# Designing a minibinder against Nocardia RNA polymerase subunit beta

The target is DNA-directed RNA polymerase subunit beta from Nocardia.

Target sequence, possibly a single domain: MSSTDIETADQCGWYRRVLELPVEVVPRTRRIVVHRIDGLVDAVVMPSPLGERVATWLAMDRQLGPVIEHRDTARMTFVTGPPDGYEHTIFATLLRLNVSLGGTHIVLPSPSDGGSGVWRWLFLPCNGFRPVMRIVLDAVVAVSAR

Starting minibinder sequence: MSDEEVRREIERMFRKVLGIKVRAEIVKRGDGRKDIIVHFPELPKTETKLFHLDSLLRTVGVVAEALN

Backbone model:
């Protein structure tokens, strides 16, 4: 077991205990991932310029949870609690704004990423808080309406 | 489902939801992840939107479930 493997396992454990996320290390890629789980954890993905404004809006209201930047695609993933169905009613708005829901899993920054810098924390909380999806979607709508 | 079927379904969904004819293109990143680039040829300027494919597919699936 390499020292990077030990660091990755330690980081994964920290995410599990502190962020209260269902994380694991993917054996083949050595990536740390959170699996999307109905009723527990979800995500919203958006372009980085919009994401910066949404994060600022949420932070001002003390509703900012974990946010990962994807530097290769200039996207940000907001980790959330579950949806409430609102996303269905604003689906056209989301597509128009280049906003989507999280897929099967969320990749978290990991020591095993080396120097690539593809996944970076925009905001890493030190607790298990994450807003429900509705709060993030409301912020998207509010920010885009100005 | 094949990339071609996915591409066509996405084009159909954008037309249905936004009323705009689009063309979609699936692009594979060096690490195996896929993006889908949506082109809007009917708009005054060539506009494109990039989505992570996995995320867009889940998003489309949510709409389909709500129709049940």
């Amino acid at each position: 077991m390499s020292s990077t493997d030990i660091e990755t396992a330690d980081q994964c454990g920290w995410y599990r205990r502190v962020l209260e996320l269902p994380v694991e290390v993917v054996p083949r890629t050595r990536r740390i991932v959170v699996h999307r789980i109905d009723g527990l954890v979800d995500a919203v993905v958006m372009p980085s310029p919009l994401g910066e404004r949404v994060a600022t809006w949420l932070a001002m209201d003390r509703q900012l949870g974990p946010v990962i930047e994807h530097r290769d695609t200039a996207r940000m993933t907001f980790v959330t609690g579950p949806p409430d169905g609102y996303e269905h009613t604003i689906f056209a708005t989301l597509l128009r704004l280049n906003v989507s829901l999280g897929g099967t899993h969320i990749v978290l920054p990991s020591p095993s990423d080396g120097g690539s810098g593809v996944w970076r924390w925009l905001f890493l909380p030190c607790n298990g808080f994450r807003p429900v999806m509705r709060i993030v979607l409301d912020a998207v709508v509010a920010v885009s309406a100005r | 489902m094949s990339d071609e079927e996915v591409r066509r379904e996405i084009e159909r969904m954008f037309r249905k939801v936004l009323g705009i004819k689009v063309r979609a293109e699936i692009v594979k990143r060096g690490d195996g992840r896929k993006d889908i680039i949506v082109h809007f040829p009917e708009l005054p300027k060539t506009e494109t939107k990039l989505f992570h494919l996995d995320s867009l597919l889940r998003t489309v699936g949510v709409v389909a479930e709500a129709l049940n």

All structures and binding outcomes here are computed predictions, not measurements.

## Round 1

Is the binder variant with Phe51 to Tyr and Arg58 to Leu affinity-enhancing, affinity-reducing or neutral?

It is predicted to be strongly affinity-reducing, so the starting design remains the baseline. Both positions lie in the binder's second helix. Phe51 rests against target Leu95 and Asn98, while Arg58 forms a salt bridge with target Asp42 and a hydrogen bond to the Gly102 backbone. A leucine side chain can make neither bond, but the variant cannot be placed reliably on the target, and neither substitution can be blamed alone.

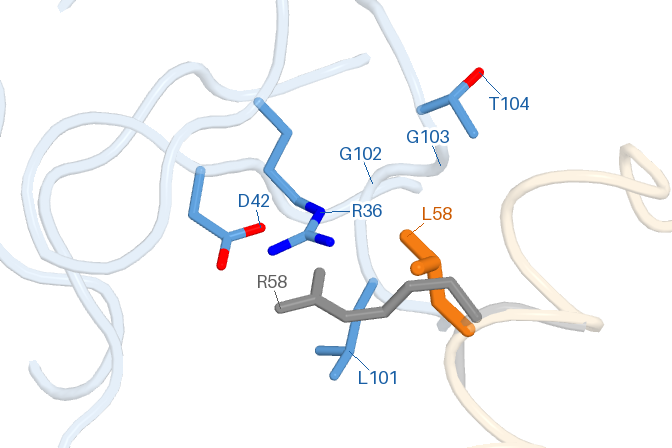
Arg58 to Leu, overlaid on the earlier pose, with the old side chain gray, the new one orange and target residues including Arg36, Asp42 and Gly102 blue. Each close-up shows one of several predicted models, with close polar atoms joined by dashes; the text follows the consensus of the predictions, so the two can differ.

## Round 2

Is Phe51 to Tyr on its own deleterious to binding?

Yes, it is predicted to be highly deleterious, and it is dropped. The tyrosine still touches target Asn98, but trades packing against Leu95 for a hydrogen bond to its backbone. Binder Arg33 also loses its salt bridge to target Asp72. In this pose, the new polar bond seems a poor replacement for nonpolar contact.

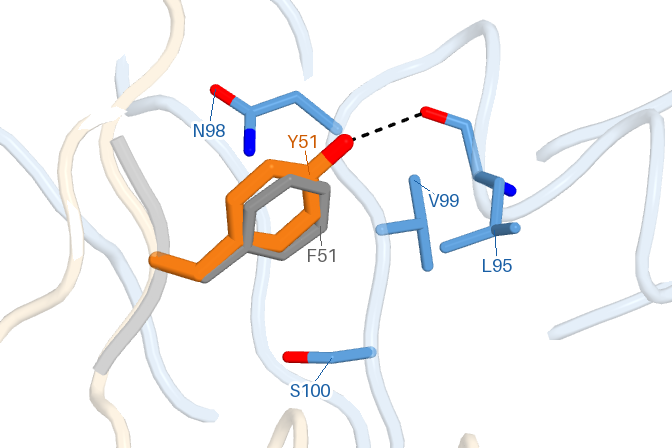
Phe51 to Tyr beside target Leu95 and Asn98.

## Round 3

Does Asp31 to Asn leave binding unchanged?

No, predicted binding goes down, and the baseline stands. Asp31, in a binder loop, forms a salt bridge with target Arg31. Asparagine is similar in size and still touches that arginine, but has no charge. The bridge from binder Arg29 to target Asp72 also disappears, so weaker charge pairing is a plausible cause.

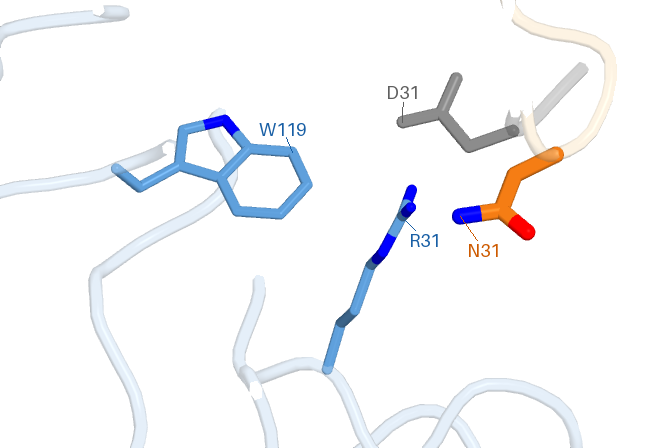
Binder Asp31 to Asn near target Arg31 and Trp119.

## Round 4

How would you characterise the impact of Met13 to Lys on the bound state?

The modelled bound state is greatly destabilised, so methionine stays. Met13, in the binder's first helix, lies against target Phe91, whereas lysine finds no lasting partner. A charged tip probably suits this aromatic surface poorly. Binder Arg29 and Arg33 also lose their salt bridges to target Asp72.

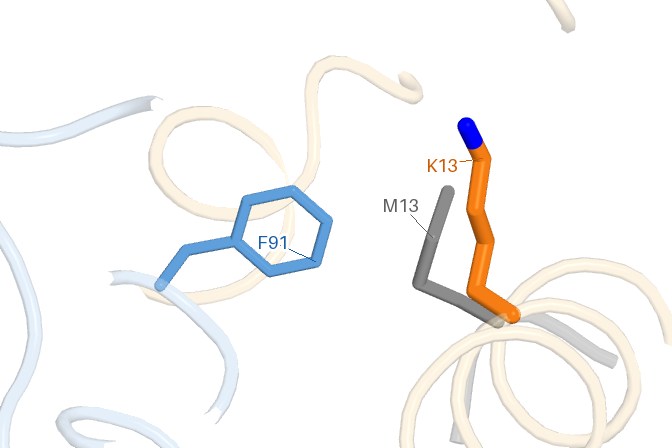
Met13 to Lys beside target Phe91.

## Round 5

How is the thermodynamic favourability of binding affected by Val60 to Phe?

It is predicted to be essentially unaffected, and the substitution is not kept. Val60, in the binder's second helix, only grazes target Phe91. The larger ring reaches both Phe91 and Leu95, yet this added hydrophobic contact brings no evident benefit, for reasons the contacts do not reveal.

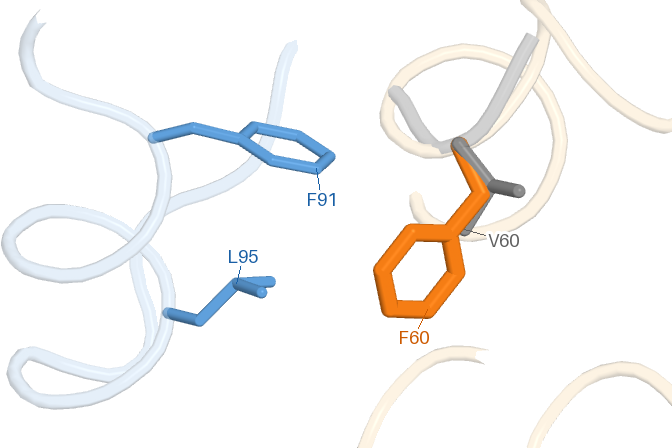
Val60 to Phe with target Phe91 and Leu95.

## Round 6

True or false: Leu50 to Ile with Arg58 to Lys would cost the binder some of its binding?

True, a large loss is predicted, and both are discarded. Leu50, in the binder's second helix, sits against target Thr73 and Arg75. Isoleucine branches closer to the backbone, and lysine keeps the charge of Arg58 without its broad hydrogen-bonding group. Either difference could matter, but the variant has no dependable pose from which to judge.

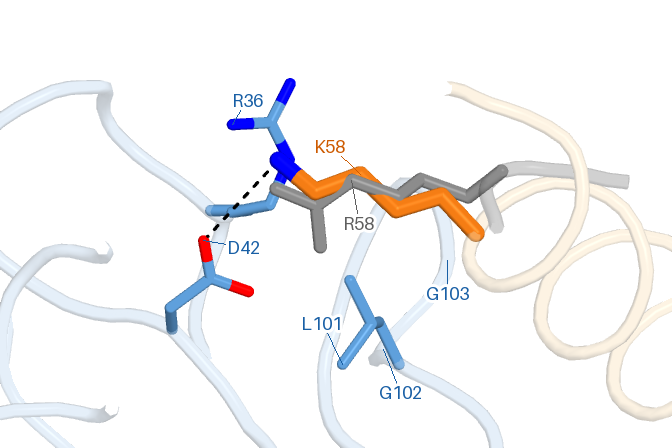
Arg58 to Lys near target Arg36, Asp42 and Gly102.

## Round 7

Would you classify Leu50 to Tyr with His52 to Ser as affinity-enhancing, affinity-reducing or neutral?

The pair is predicted to be sharply affinity-reducing, leaving the baseline as it was. Binder His52 nestles among target His70, Thr73 and Arg75 and hydrogen-bonds to Thr73. Serine may be too short to fill that site, and tyrosine may crowd the space Leu50 occupied. Both ideas are tentative, since the variant's placement is uncertain.

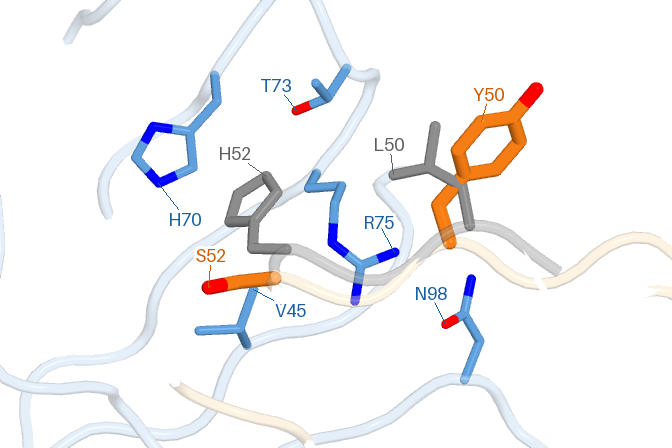
Leu50 to Tyr and His52 to Ser with target His70, Thr73, Arg75 and Asn98.

## Round 8

Is Thr48 to Ser with Asp54 to Tyr deleterious to binding?

No, the pair is predicted to be advantageous, and it becomes the new baseline. In the binder's second helix, Thr48 had no stable partner, but Ser48 hydrogen-bonds to target Asp72. Tyr54 gives up the hydrogen bonds from Asp54 to target Thr104 and only brushes Gly103 and Thr104.

The binder also shifts on the target. Its Met1 now meets target Ala92 and Arg96, and its Glu9 meets Leu95. Binder Phe14 leaves target Leu95, and binder Val17 leaves Phe91 and Ala92. The gain may come from the new bond or from the rearrangement, and neither substitution can take sole credit.

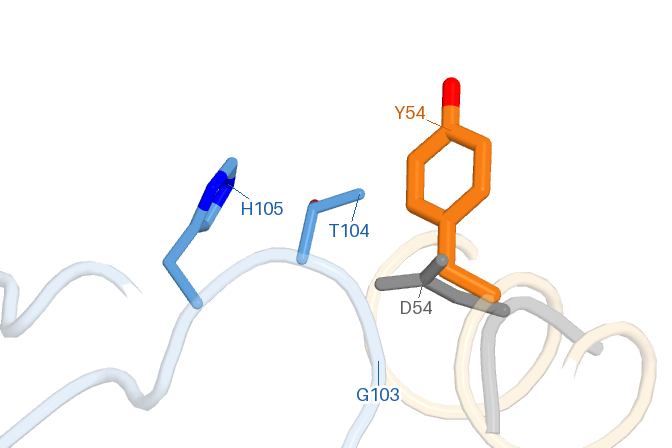
Asp54 to Tyr beside target Gly103, Thr104 and His105.

## Round 9

Does Phe51 to Tyr, made on this new baseline, leave binding unchanged?

No, predicted binding goes up, and Tyr51 is carried forward. In the shifted pose, binder Phe51 contacts target His70. Tyrosine keeps that contact, adds Ile106, Val107 and Trp119, and hydrogen-bonds to Thr77. The same substitution fared very badly in round 2, when it faced target Leu95 and Asn98. The likely difference is that it now occupies a pocket suited to both its ring and its hydroxyl.

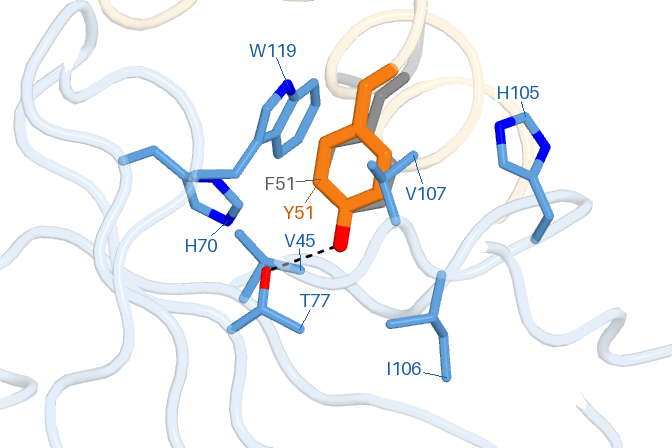
Phe51 to Tyr among target His70, Thr77, Ile106, Val107 and Trp119.

## Round 10

What impact do Val17 to Asp and Glu65 to Asn together have on the bound state?

The modelled complex is severely destabilised, and neither is kept. Val17, in the binder's first helix, now leans on target Arg75. Aspartate adds a salt bridge there and a hydrogen bond to target Asn98. Late in the second helix, Asn65 still touches target His88 but lacks the hydrogen bond Glu65 made. That loss, or the cost of stripping water from Asp17, may outweigh the new bonds.

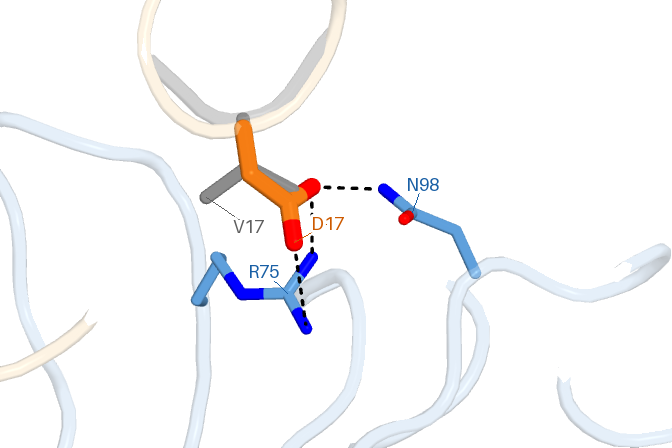
Val17 to Asp with target Arg75 and Asn98.

## Round 11

What does Leu56 to Ala do to the thermodynamic favourability of binding?

It goes down in the prediction, so leucine stays. Leu56, in the binder's second helix, makes only glancing contact with target Ser100, and alanine makes none that persists. So small a change hardly explains the result, although leucine may help support the binder's own fold.

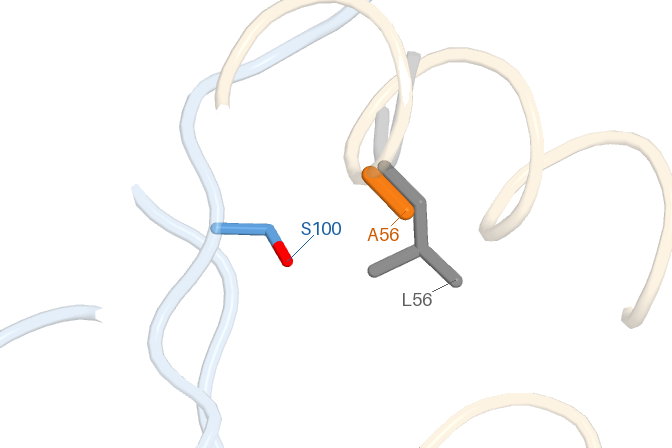
Leu56 to Ala near target Ser100.

## Round 12

True or false: Glu47 to Asp with Val62 to Asp would cost the binder some of its binding?

True, a loss of binding is predicted, and the baseline holds. Both sit in the binder's second helix. Asp47 keeps the salt bridge to target Arg31 but loses the packing against it. Val62 lay against target Glu87 and His88, whereas Asp62 touches only His88 and no longer makes a backbone hydrogen bond to it. Nearby, binder Val63 and Glu65 lose their packing against target Leu95 and His88, respectively.

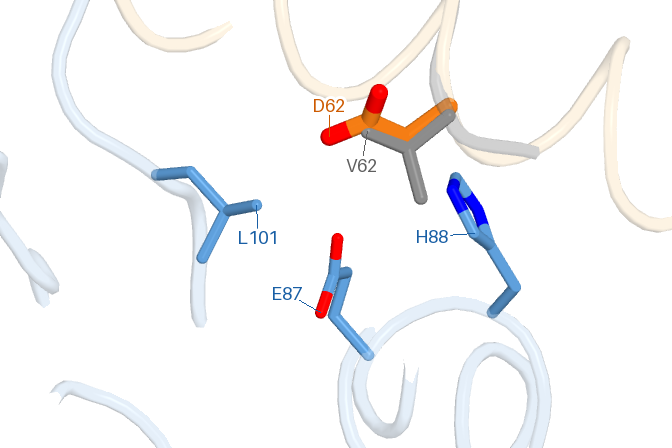
Val62 to Asp near target Glu87, His88 and Leu101.

## Round 13

Is Glu47 to Asp alone affinity-enhancing, affinity-reducing or neutral?

It is predicted to be about neutral, and Glu47 remains. The shorter acid again loses packing against target Arg31 while preserving the salt bridge, which seems sufficient. This points to Val62 to Asp as the main problem in round 12, perhaps because it puts a negative charge near target Glu87.

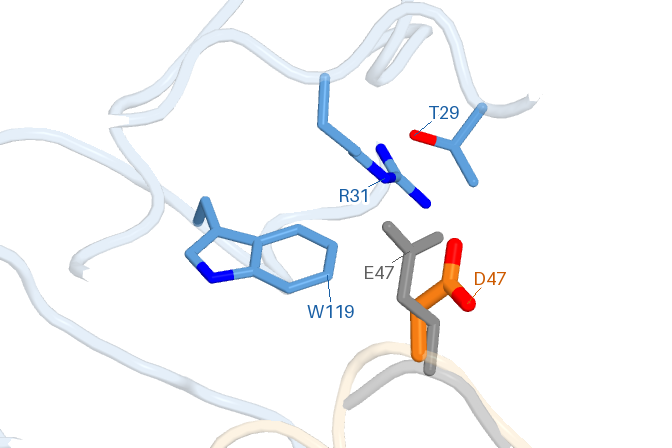
Glu47 to Asp with target Thr29, Arg31 and Trp119.

## Round 14

Is Tyr51 to Ala deleterious to binding?

Yes, it is expected to be deleterious, so tyrosine stays. Alanine only skims target His105, giving up the ring's contacts with His70, Ile106, Val107 and Trp119 and the hydrogen bond to Thr77. A new contact between binder Lys49 and target Thr73 apparently cannot make up for the vacated pocket.

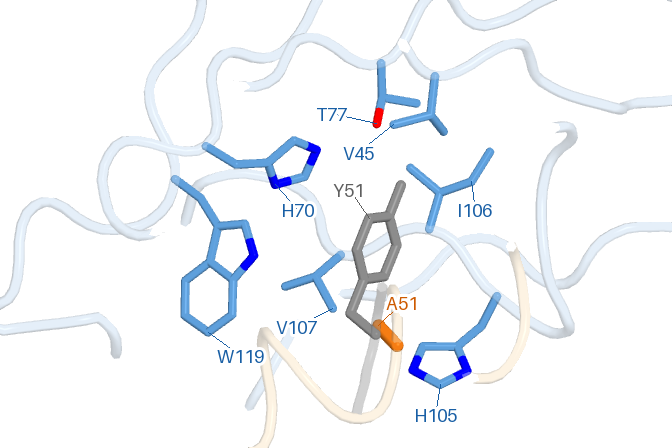
Tyr51 to Ala among target His70, Thr77, His105 and Trp119.

## Round 15

Do Val17 to Ala and Tyr51 to Lys together leave binding unchanged?

No, computed binding falls steeply, and both are dropped. Ala17 is left with only faint contact to target Arg75 and Asn98. Lys51 hydrogen-bonds to target His105 and touches Val107, but misses the tyrosine's other partners, and binder His52 loses its hold on target His70 and Thr73. Disruption around the pocket probably contributes, though the two substitutions cannot be separated.

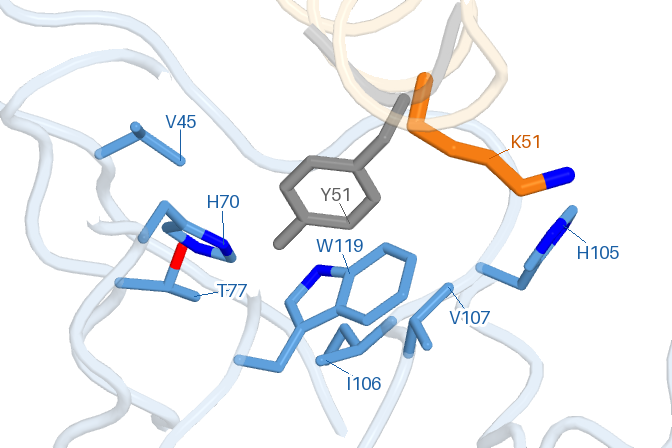
Tyr51 to Lys among target His70, Thr77, His105 and Val107.

## Round 16

How would you characterise the effect of His39 to Tyr on the bound state?

The modelled bound state is essentially unaltered, and the baseline keeps histidine. Position 39 lies in the binder's second strand, where neither side chain makes sustained contact with the target. That probably explains why the exchange matters so little.

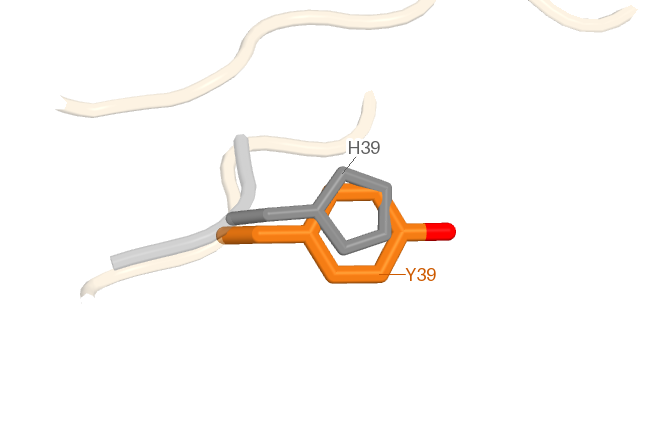
His39 to Tyr, with no target residue close enough to be drawn.

## Round 17

How does Arg58 to Asp affect the thermodynamic favourability of binding?

It is predicted to go down, so arginine stays. Binder Arg58 lies close to the like-charged target Arg36, and aspartate turns that pairing into a salt bridge. However, it surrenders the bridge to target Asp42, the hydrogen bond to the Gly102 backbone and the packing against Arg36 and Leu101. Together, those interactions appear to be worth more than relief of the repulsion.

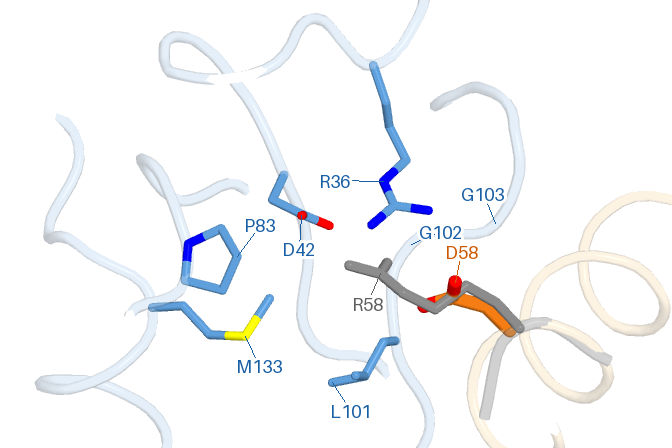
Arg58 to Asp with target Arg36, Asp42, Leu101 and Gly102.

## Round 18

True or false: Val6 to Ile with Pro41 to Glu would cost the binder some of its binding?

False, predicted binding is retained at about the same level, and the baseline is unchanged. In the binder's first helix, Ile6 settles against target Phe91, which valine only grazed, and binder Ile10 gains contact with target Leu95. Loop position 41 has no steady partner before or after. As in round 5, extra packing on this patch brings no clear gain.

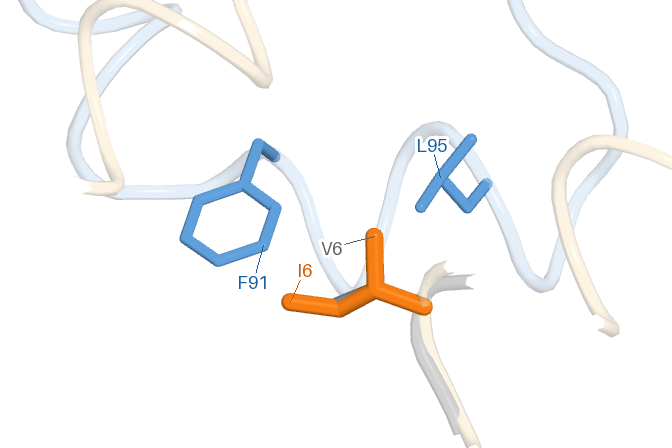
Val6 to Ile beside target Phe91 and Leu95.

## Round 19

Is the variant with Met13 to Ser and Arg58 to Leu affinity-enhancing, affinity-reducing or neutral?

It is predicted to be strongly affinity-reducing and is set aside. Ser13 exchanges methionine's hydrophobic contact with target Leu95 for a hydrogen bond to Asn98. Leu58 lies against target Gly102 and Gly103 without arginine's salt bridge or hydrogen bond. Both losses plausibly contribute, in unknown proportions.

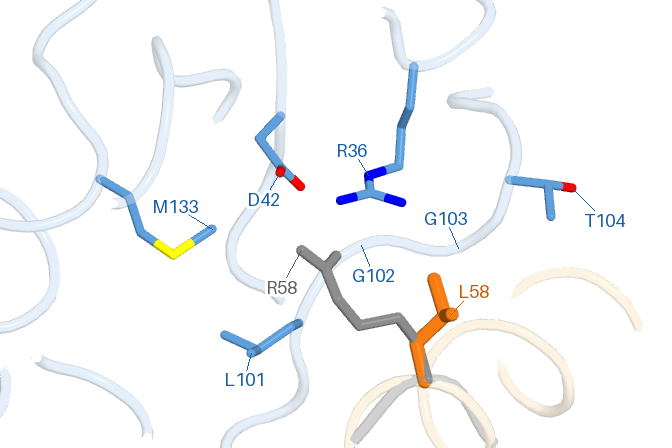
Arg58 to Leu near target Arg36, Asp42, Gly102 and Gly103.

## What this target wants from a binder

The best design comes from round 9 and carries Thr48 to Ser, Phe51 to Tyr and Asp54 to Tyr. It is predicted to bind far better than the starting design, with a confidently modelled interface.

Final sequence: MSDEEVRREIERMFRKVLGIKVRAEIVKRGDGRKDIIVHFPELPKTESKLYHLYSLLRTVGVVAEALN

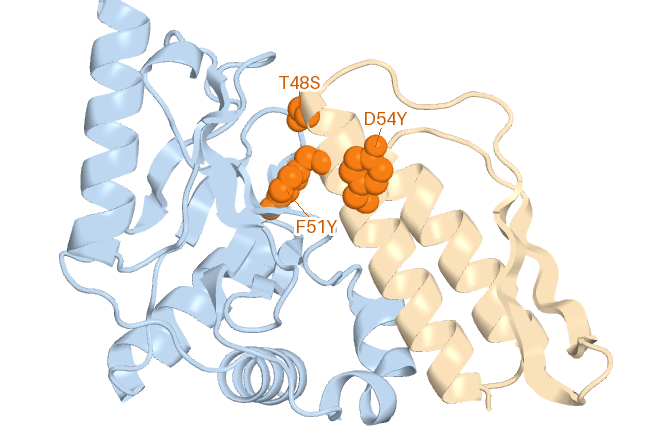
The final complex, with the target pale blue, the binder pale orange and side chains that differ from the start shown as orange spheres.

The predictions favour an interface carried mainly by the binder's second helix. In the pose reached with Ser48 and Tyr54, they favour tyrosine at 51, with its ring against target His70, Ile106, Val107 and Trp119 and a hydrogen bond to Thr77. They also favour arginine at 58, reaching target Asp42 and the Gly102 backbone. Binder His52 bonds to target Thr73 and seems worth preserving, although it was never changed alone.

Around this core, either acid at binder position 47 can pair with target Arg31, and nonpolar Val62 appears preferable to aspartate beside target Glu87 and His88. The predictions also favour keeping hydrophobic Met13 and Leu56 and, less certainly, Val17.

They argue against replacing Arg58, removing the ring at 51, or trading hydrophobic side chains for polar ones merely to add a bond. Extra bulk against target Phe91 and Leu95 offers no predicted benefit. These preferences can depend on the pose, so a substitution rejected earlier may deserve another test once the binder shifts.